# Reading an antibody interface with ThiS

The target was the thiamine biosynthesis protein ThiS from Acetobacteraceae: MTDTSLAGTRTAPTLRITVNGEALSLAAGVSVAGLLDHLGLPRRKIAVERNLEIVPRSLYDETLLSDGDQIEIVHFIGGG

The starting binder was a 232-residue antibody Fv, a pair of heavy and light variable domains: VH: QLQLQESGPGLVKPSETLTLTCTVSGGSINNEYDYWVWIRQPPGKGLEWIGHIIFVEFPFYNPSLKSRVTVSVDTSKNQFSLKLNSVAATDTALYYCARFGYLGGAYAFDIWGQGTLVTVSS VL: QSALTQPASVSGSPGQSITISCTGTSSNVRILNHLSWYQQHPGKAPELMIYKASNRASGVSDRFSGSKSGNTASLTISGLQAEDEADYYCSSILSIKELVFGGGTKLTVL

Predicted complex (target, then binder):
């Protein structure tokens, strides 16, 4: 097993966020749209809340994530 | 100026379904920011969030009512509606529709309907 | 019951200042960033007084002020007047899935 992780210390700006309560590490500069792509989620039939605020769908590409962001994603795949 | 108005029956029999409609005027219900909310207040008691809908298609409900409640939108009429199944006397209350809107960096209930009293009685 | 706790009642005399508290039950103080206060007179719909914990809504007297510290928000009414006698509610967002009201506080002006 690996006893050492240097990922965060070697890459100047990394982000640690939570998505639906689960921790996730990403490169800095990732947008909400980039997060959805990383998670394999569509932009339709989805709602994203960032730090208790709705992220407008028209702004997914422009909304950059910050370190410590708490993200809630609701996805209507299960038959709505 | 955006305004909200509740409409629906004032009297509903036990075990039946309560349906209320909120008509939005002076603005579009179809937007990416606002929560469209149903709230009730039993006589002499406090305000209770029933449920809300965002993006005209994503409803969320108070867990204590979730099995009986539906909130929906009719964008062509600029309206959102509450359906509460299997009503009992404890569902007697003033029912409000409200907007939970974004105001300079925070959400608040900035627009309220006048409220409509619903009595559940045989 | 509610994730936001208010005293059931407070009272004061004309000209005095009073404070109504609204205390969260979790360590997540972020909900106070969207904390709002409402005044409700008998037979009327609630009216927004304070949003974002401390911002007065348009048309609200500067006798009304809001603040927060730790997990507690406070509504302060200075120069108490008879027409301030009403029920007061705090409210916030717990998540995109859940909104909440405090239990309400009846203010009596003696």
């Amino acid at each position: 097993m690996t006893d050492t992780s240097l990922a965060g210390t070697r890459t100047a700006p990394t982000l640690r966020i939570t998505v639906n309560g689960e921790a996730l590490s990403l490169a800095a500069g990732v947008s909400v749209a980039g997060l959805l792509d990383h998670l394999g989620l569509p932009r339709r039939k989805i709602a994203v809340e960032r730090n208790l605020e709705i992220v407008p769908r028209s702004l997914y590409d422009e909304t950059l994530l910050s370190d410590g962001d708490q993200i809630e994603i609701v996805h209507f795949i299960g038959g709505g | 100026q955006l305004q909200l108005q509740e409409s629906g029956p004032g009297l509903v029999k036990p075990s039946e379904t309560l349906t209320l409609t909120c008509t939005v005027s002076g603005g579009s219900i179809n937007n990416e920011y606002d929560y469209w909310v149903w709230i009730r207040q039993p006589p002499g008691k406090g305000l209770e969030w029933i449920g809300h809908i965002i993006f005209v298609e994503f409803p969320f409900y108070n867990p204590s009512l979730k099995s009986r409640v539906t909130v929906s939108v009719d964008t062509s009429k600029n309206q959102f509606s509450l359906k509460l199944n299997s009503v009992a006397a404890t569902d007697t209350a003033l029912y409000y529709c409200a907007r939970f809107g974004y105001l300079g960096g925070a959400y608040a209930f900035d627009i309220w309907g006048q409220g409509t009293l619903v009595t559940v009685s045989s | 019951q509610s994730a936001l706790t208010q005293p059931a009642s407070v009272s004061g005399s004309p000209g005095q200042s009073i404070t109504i508290s609204c205390t969260g039950t979790s360590s997540n103080v972020r909900i106070l960033n969207h904390l709002s206060w409402y005044q409700q007179h008998p037979g009327k719909a609630p009216e927004l007084m304070i949003y974002k914990a401390s911002n007065r809504a348009s048309g609200v007297s500067d006798r009304f002020s809001g603040s927060k510290s730790g997990n507690t928000a406070s509504l302060t009414i200075s120069g108490l007047q008879a027409e301030d006698e009403a029920d007061y509610y705090c409210s916030s967002i717990l998540s995109i899935k859940e909104l909440v009201f405090g239990g309400g506080t009846k203010l009596t002006v003696l």

The site on ThiS combined strand residues, including Ala47, Glu49 and Val74, with the loop from Asn51 to Leu59 and the nearby Phe76. Binder residues carry H: or L: for the heavy or light chain, and unprefixed residues belong to the target. Numbering runs sequentially along each chain and follows no antibody scheme.

Every structure and effect on binding here was a computed estimate, presumably sensible but never measured. Each variant was made from the best design so far, called the working design, and compared with it.

## CDR-H2 and CDR-L3 against the strands and Ile54

The change H:p.Phe58Lys replaced an aromatic ring that lay against Lys45, Ala47 and Phe76. This variant was predicted to bind worse than the working design. The lysine touched Val74 and Phe76, and H:Ile54, H:Phe55 and H:Glu57 also reached Phe76, but position 58 no longer met Lys45 or Ala47. A positive charge probably suited this largely nonpolar patch poorly, especially with Lys45 nearby.

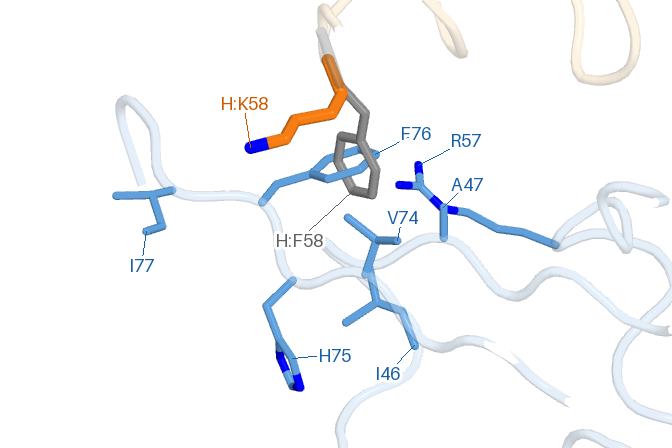
H:p.Phe58Lys is shown with the old side chain in gray, the new one in orange, and target residues including Ala47, Val74 and Phe76 in blue. Only one of the repeated predictions is pictured each time, with dashes for its possible hydrogen bonds; the text goes by what most predictions agree on, which may be fewer bonds.

In CDR-L3, L:p.Ile96Arg altered a residue that rested on Glu49 and Ile54 and made a backbone hydrogen bond to Glu49. Its predicted standing was far below the working design. The variant could not be placed reliably on the target. Although arginine can pair with glutamate, its bulk and charge may have been hard to accommodate beside the hydrophobic Ile54.

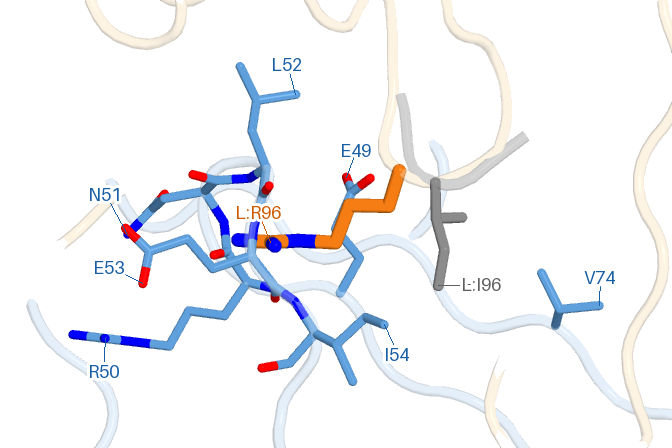
L:p.Ile96Arg is laid onto the earlier design's pose, near Glu49, Leu52, Ile54 and Val74.

H:p.Ile54Tyr put a large aromatic residue where the binder's isoleucine touched the target's own Ile54. In brief, the prediction was far worse. No dependable binding arrangement emerged, so the cause was uncertain, but a rigid phenol ring may not have fitted the space that isoleucine filled.

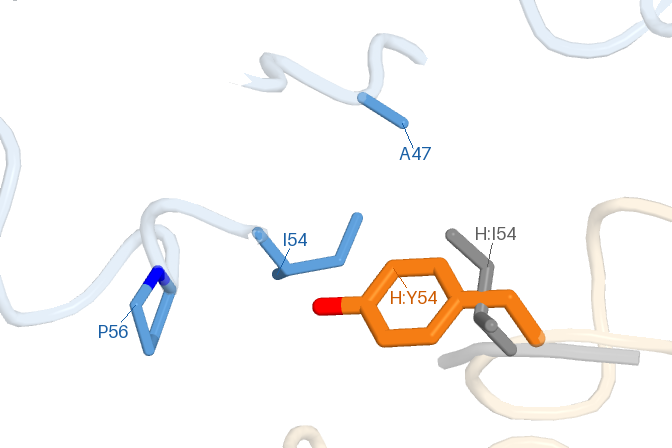
H:p.Ile54Tyr is shown with target Ala47, Ile54 and Pro56.

## Around Leu52 and Pro56

The pair H:p.Tyr33Leu/L:p.Arg30Thr changed a tyrosine resting on Pro56 and an arginine lying along Leu52 and Gln70. The computed effect on binding, judged against the working design, was a reduction. H:Leu33 still met Pro56, whereas L:Thr30 had no consistent contact with ThiS. Losing the arginine's reach was a plausible cause, although neither change was tested alone.

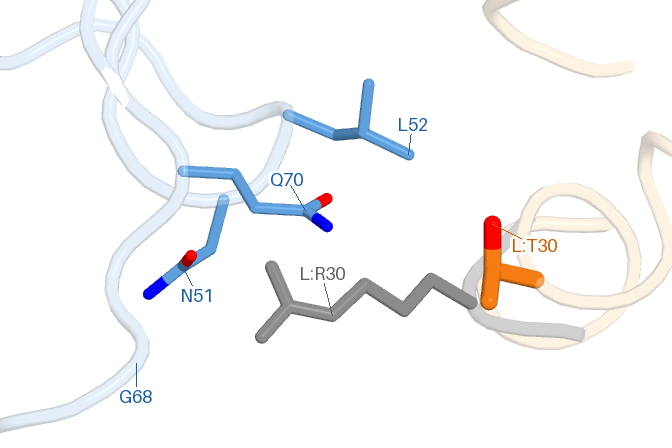
L:p.Arg30Thr is shown with Asn51, Leu52 and Gln70.

H:p.Ile54Phe/L:p.His34Tyr enlarged both the isoleucine facing Ile54 and a histidine touching Leu52 and Glu53. Against the target, this variant was predicted to perform far worse than the working design. Its position on ThiS was unresolved. Crowding at H:54 would fit the earlier tyrosine result, but the larger ring at L:34 could also have contributed.

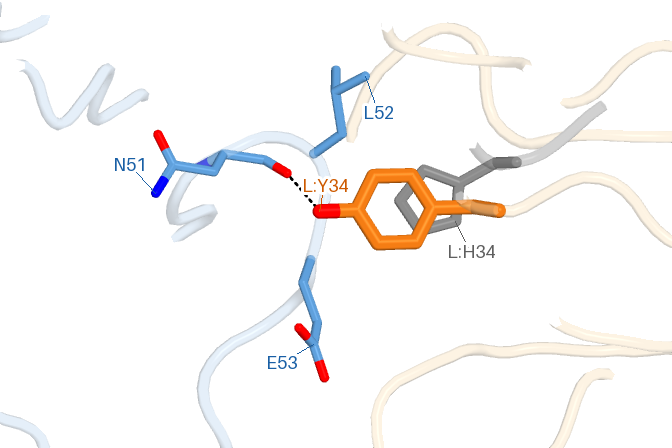
L:p.His34Tyr is shown beside Asn51, Leu52 and Glu53.

H:p.Val56Thr/L:p.Ile93Leu changed a valine with no lasting target contact and an isoleucine that touched Leu52. The modelled interface was plausibly more stable, and this variant replaced the starting binder as the working design. H:Thr56 still made no regular contact, L:Leu93 lay against Leu52, and H:Tyr107 gained a hydrogen bond to the backbone of Ile54. Leucine branches farther from the backbone than isoleucine, which may have improved the fit, though this pair alone could not assign the credit.

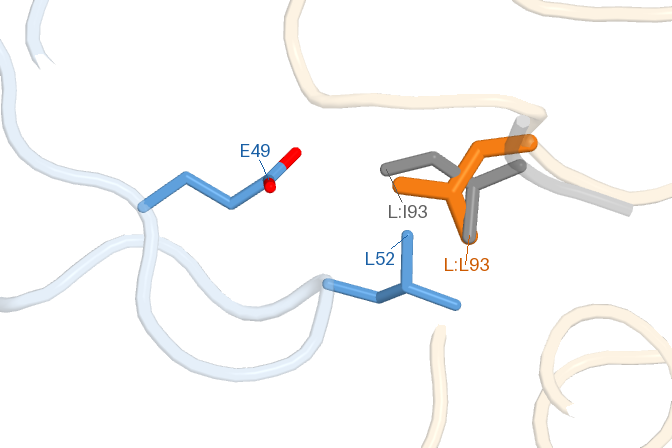
L:p.Ile93Leu is shown with Glu49 and Leu52.

## Glu49, Arg57 and the strand surface

L:p.Leu93Ile/L:p.Ile96Val restored isoleucine in place of the leucine on Leu52 and shortened the residue touching Glu49 and Ile54. This variant was expected to bind worse than the working design. L:Ile93 only grazed Glu49 and Leu52, and the hydrogen bond from H:Tyr107 to Ile54 disappeared. L:Val96 kept its predecessor's contacts, including the backbone hydrogen bond. That pattern pointed toward position 93, without excluding a cost from the smaller valine.

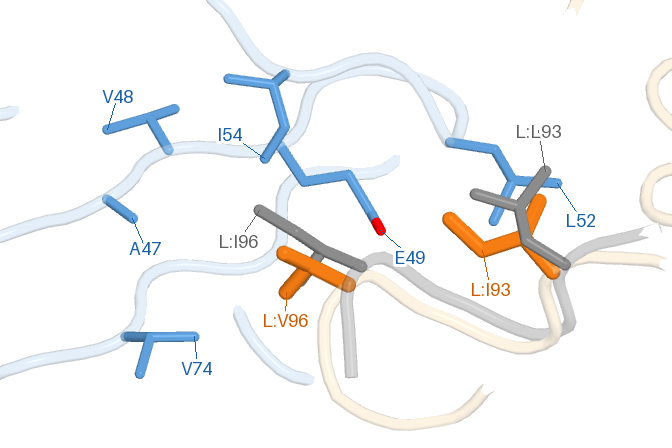
L:p.Leu93Ile/L:p.Ile96Val is shown among Ala47, Glu49, Leu52, Ile54 and Val74.

H:p.Glu57Gln/H:p.Phe60Val replaced a glutamate that formed a salt bridge with Arg57 and a ring that covered Val74 and Phe76. In the prediction, this set stood far behind the working design. It yielded no trustworthy bound structure. Glutamine cannot supply the negative charge of a salt bridge, and valine covers less surface than phenylalanine, so either change or both might have been responsible.

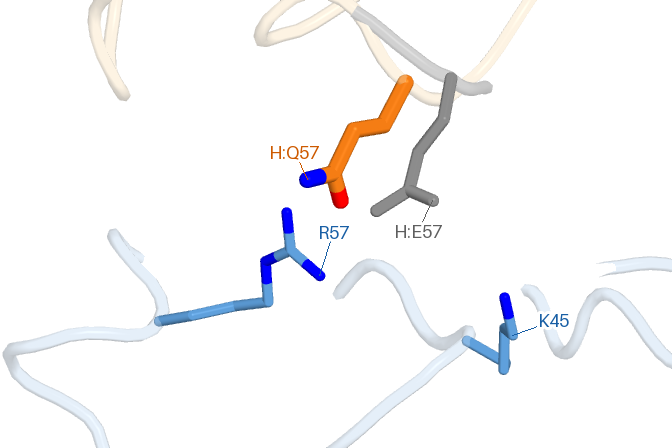
H:p.Glu57Gln is overlaid on the earlier design's pose, with Lys45 and Arg57.

L:p.Leu93Val changed only the leucine that rested on Leu52. In a word, the predicted result was worse. Valine merely brushed Glu49 and Leu52, much as the restored isoleucine had. This isolated position 93 and suggested that leucine's shape reached Leu52 more effectively than side chains branching at the beta carbon, next to the backbone.

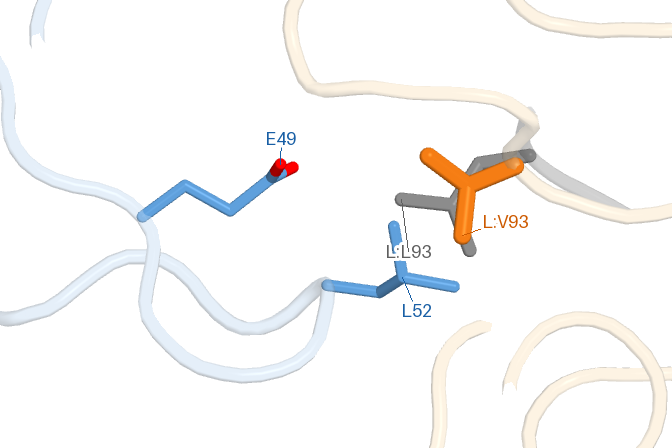
L:p.Leu93Val is shown next to Glu49 and Leu52.

L:p.Ile96Met put an unbranched side chain at the position that contacted Glu49 and Ile54. The computed effect on binding was an improvement, and the change joined the working design. Methionine kept the backbone hydrogen bond to Glu49 and lay across Ala47, Glu49, Glu72 and Val74, leaving Ile54. Elsewhere, H:Phe58 gained contact with Val74, while L:Arg30 lost a hydrogen bond to Gln70. Methionine probably offered a useful combination: more reach than isoleucine or valine, without the charge of arginine.

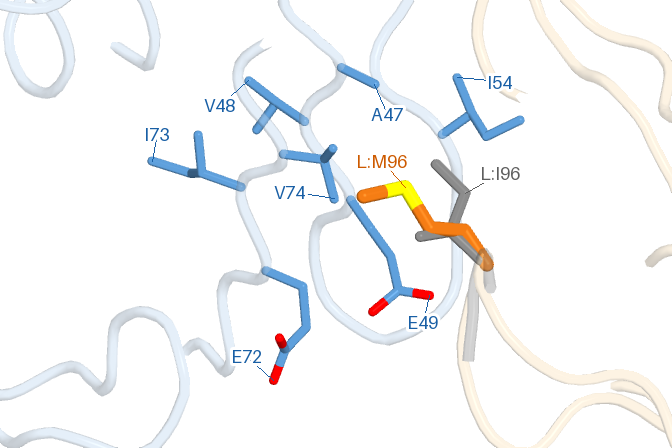
L:p.Ile96Met is shown with Ala47, Glu49, Ile54, Glu72 and Val74.

H:p.Ile54Val/H:p.Phe58Val shortened the isoleucine on Ile54 and replaced the ring that by then spanned Lys45, Ile46, Ala47, Val74 and Phe76. Against the target, its modelled performance was far worse than that of the working design. No reliable placement was found. Removing so much nonpolar surface from CDR-H2 may have left gaps, although the shares of the two changes remained unknown.

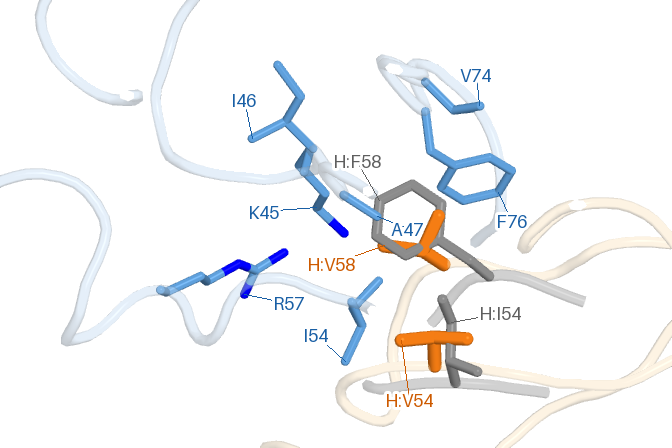
H:p.Ile54Val/H:p.Phe58Val is shown with target residues including Ala47, Ile54, Val74 and Phe76.

L:p.Ile31Leu/L:p.Lys97Ser altered an isoleucine in glancing contact with Leu52 and a lysine that skimmed Glu72 and Val74. The modelled interface was plausibly much less stable than that of the working design. L:Leu31 still just reached Leu52, L:Ser97 had no persistent contact, and L:Arg30 regained its hydrogen bond to Gln70. These small shifts did not explain so large a decline.

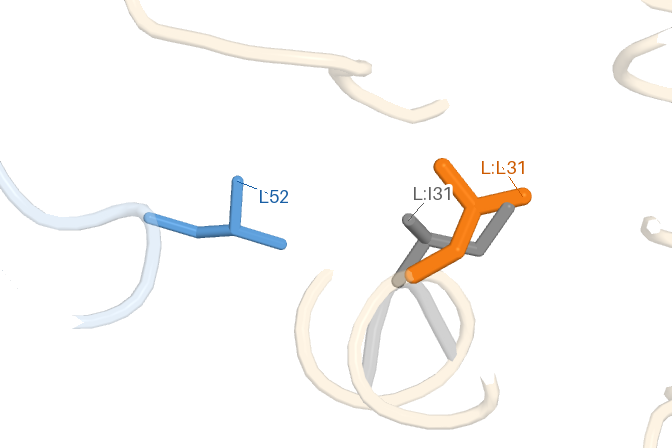
L:p.Ile31Leu is shown beside Leu52.

H:p.Tyr33Arg/H:p.Phe58Met exchanged the tyrosine on Pro56 and the phenylalanine on Lys45, Ile46, Ala47, Val74 and Phe76. This variant was predicted to bind better, and both changes entered the working design. H:Arg33 still rested on Pro56, H:Met58 kept the ring's partners except Lys45, and L:Lys97 settled against Val74. Methionine may have fitted because it was nonpolar, unlike lysine, and longer than valine. The contacts did not clearly explain the gain, however, and either change could have supplied it.

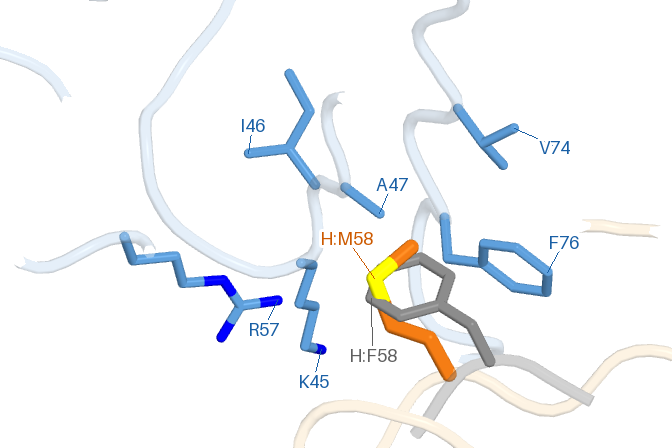
H:p.Phe58Met is shown with Lys45, Ile46, Ala47, Val74 and Phe76.

## Contacts with Glu53 and Val74

L:p.His34Gln substituted a flexible amide for the ring touching Leu52 and Glu53. Its computed standing was far below the working design. Glutamine kept contact with Glu53 but lost Leu52, and the heavy chain's contacts shifted too. H:Glu32 lost its contact with Pro56 and its hydrogen bonds to Ser58, gaining a backbone-to-backbone hydrogen bond with Arg57. H:Phe55 reached Pro56, and H:Glu57 hydrogen-bonded to the backbone of Lys45. The histidine may therefore have helped set the orientation of the whole binder.

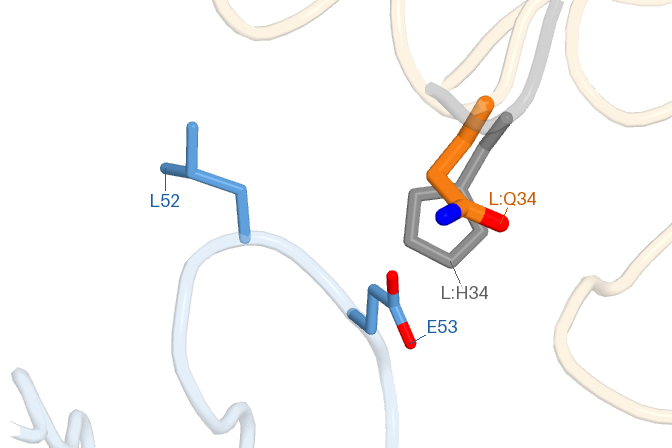
L:p.His34Gln is shown with Leu52 and Glu53, with the old binder laid onto the new pose.

H:p.Tyr102Gly/L:p.Lys97Asp replaced a tyrosine that lay against Glu53 and hydrogen-bonded to it, along with the lysine on Val74. Summed up briefly, the prediction was much worse. H:Gly102 made no sustained contact and L:Asp97 scarcely reached Val74, although H:Pro59 gained contact with Phe76. Glycine may have cost packing and loosened CDR-H3, while aspartate may have been repelled by the nearby Glu72. The pair could not separate these possibilities.

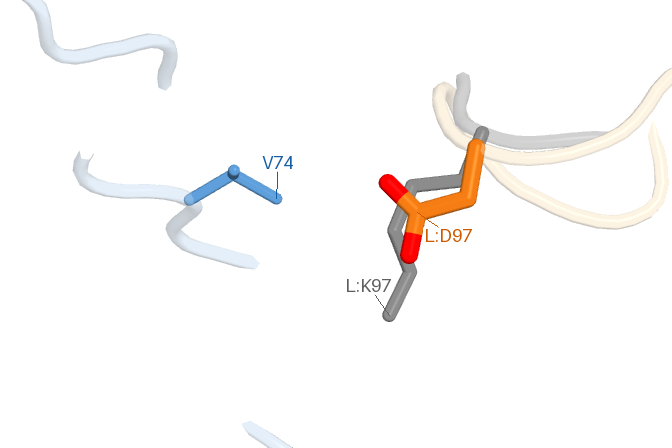
L:p.Lys97Asp is shown beside Val74.

H:p.Tyr102Phe removed only the hydroxyl from that same tyrosine on Glu53. The expected effect on binding was about neutral, and the working design kept its tyrosine. Phenylalanine still lay against Glu53 without the hydrogen bond. That bond apparently added little, perhaps because water could satisfy the glutamate equally well.

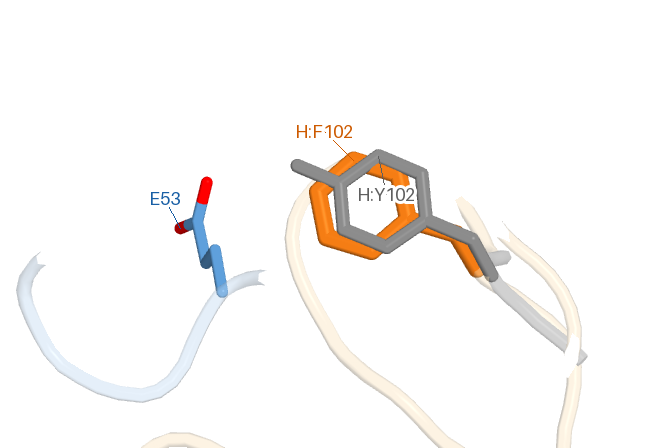
H:p.Tyr102Phe is shown beside Glu53.

## The whole interface

The best design overall carried H:p.Tyr33Arg/H:p.Val56Thr/H:p.Phe58Met/L:p.Ile93Leu/L:p.Ile96Met. It was predicted to be far better than the starting binder, and its interface was modelled with confidence.

Its sequence was: VH: QLQLQESGPGLVKPSETLTLTCTVSGGSINNERDYWVWIRQPPGKGLEWIGHIIFTEMPFYNPSLKSRVTVSVDTSKNQFSLKLNSVAATDTALYYCARFGYLGGAYAFDIWGQGTLVTVSS VL: QSALTQPASVSGSPGQSITISCTGTSSNVRILNHLSWYQQHPGKAPELMIYKASNRASGVSDRFSGSKSGNTASLTISGLQAEDEADYYCSSLLSMKELVFGGGTKLTVL

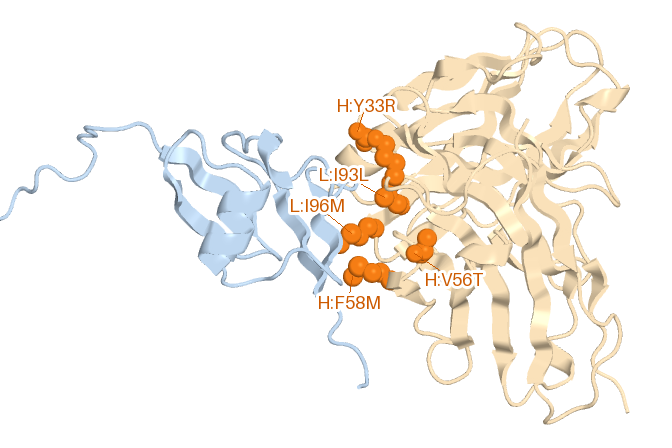
The whole final complex is shown with the target in pale blue, the binder in pale orange, and side chains that differ from the start as orange spheres.

On the strand surface around Ala47 and Val74, the predictions favored long, uncharged side chains: methionine at L:96, and methionine or phenylalanine at H:58. On the target loop they favored particular shapes, with leucine at L:93 and histidine at L:34 against Leu52, and isoleucine at H:54 against Ile54. Either tyrosine or phenylalanine served at H:102. H:Arg33 and H:Thr56 arrived with other changes, so their own value was unknown.

The predictions also favored keeping H:Glu57 opposite Arg57, H:Phe60 and L:Lys97 on Val74, and L:Arg30 along Leu52 and Gln70, though that evidence came only from paired changes. H:Glu32, H:Tyr35, H:Phe55 and H:Tyr107 supplied further contacts but were never varied.

The choices to avoid, by these predictions, were positive charge at H:58 or L:96, an aromatic ring at H:54, beta-branched residues at L:93, glutamine at L:34, and shrinking H:54 and H:58 together. What they favored for ThiS was close nonpolar packing, with each side chain's length and branching matched to the surface it faced.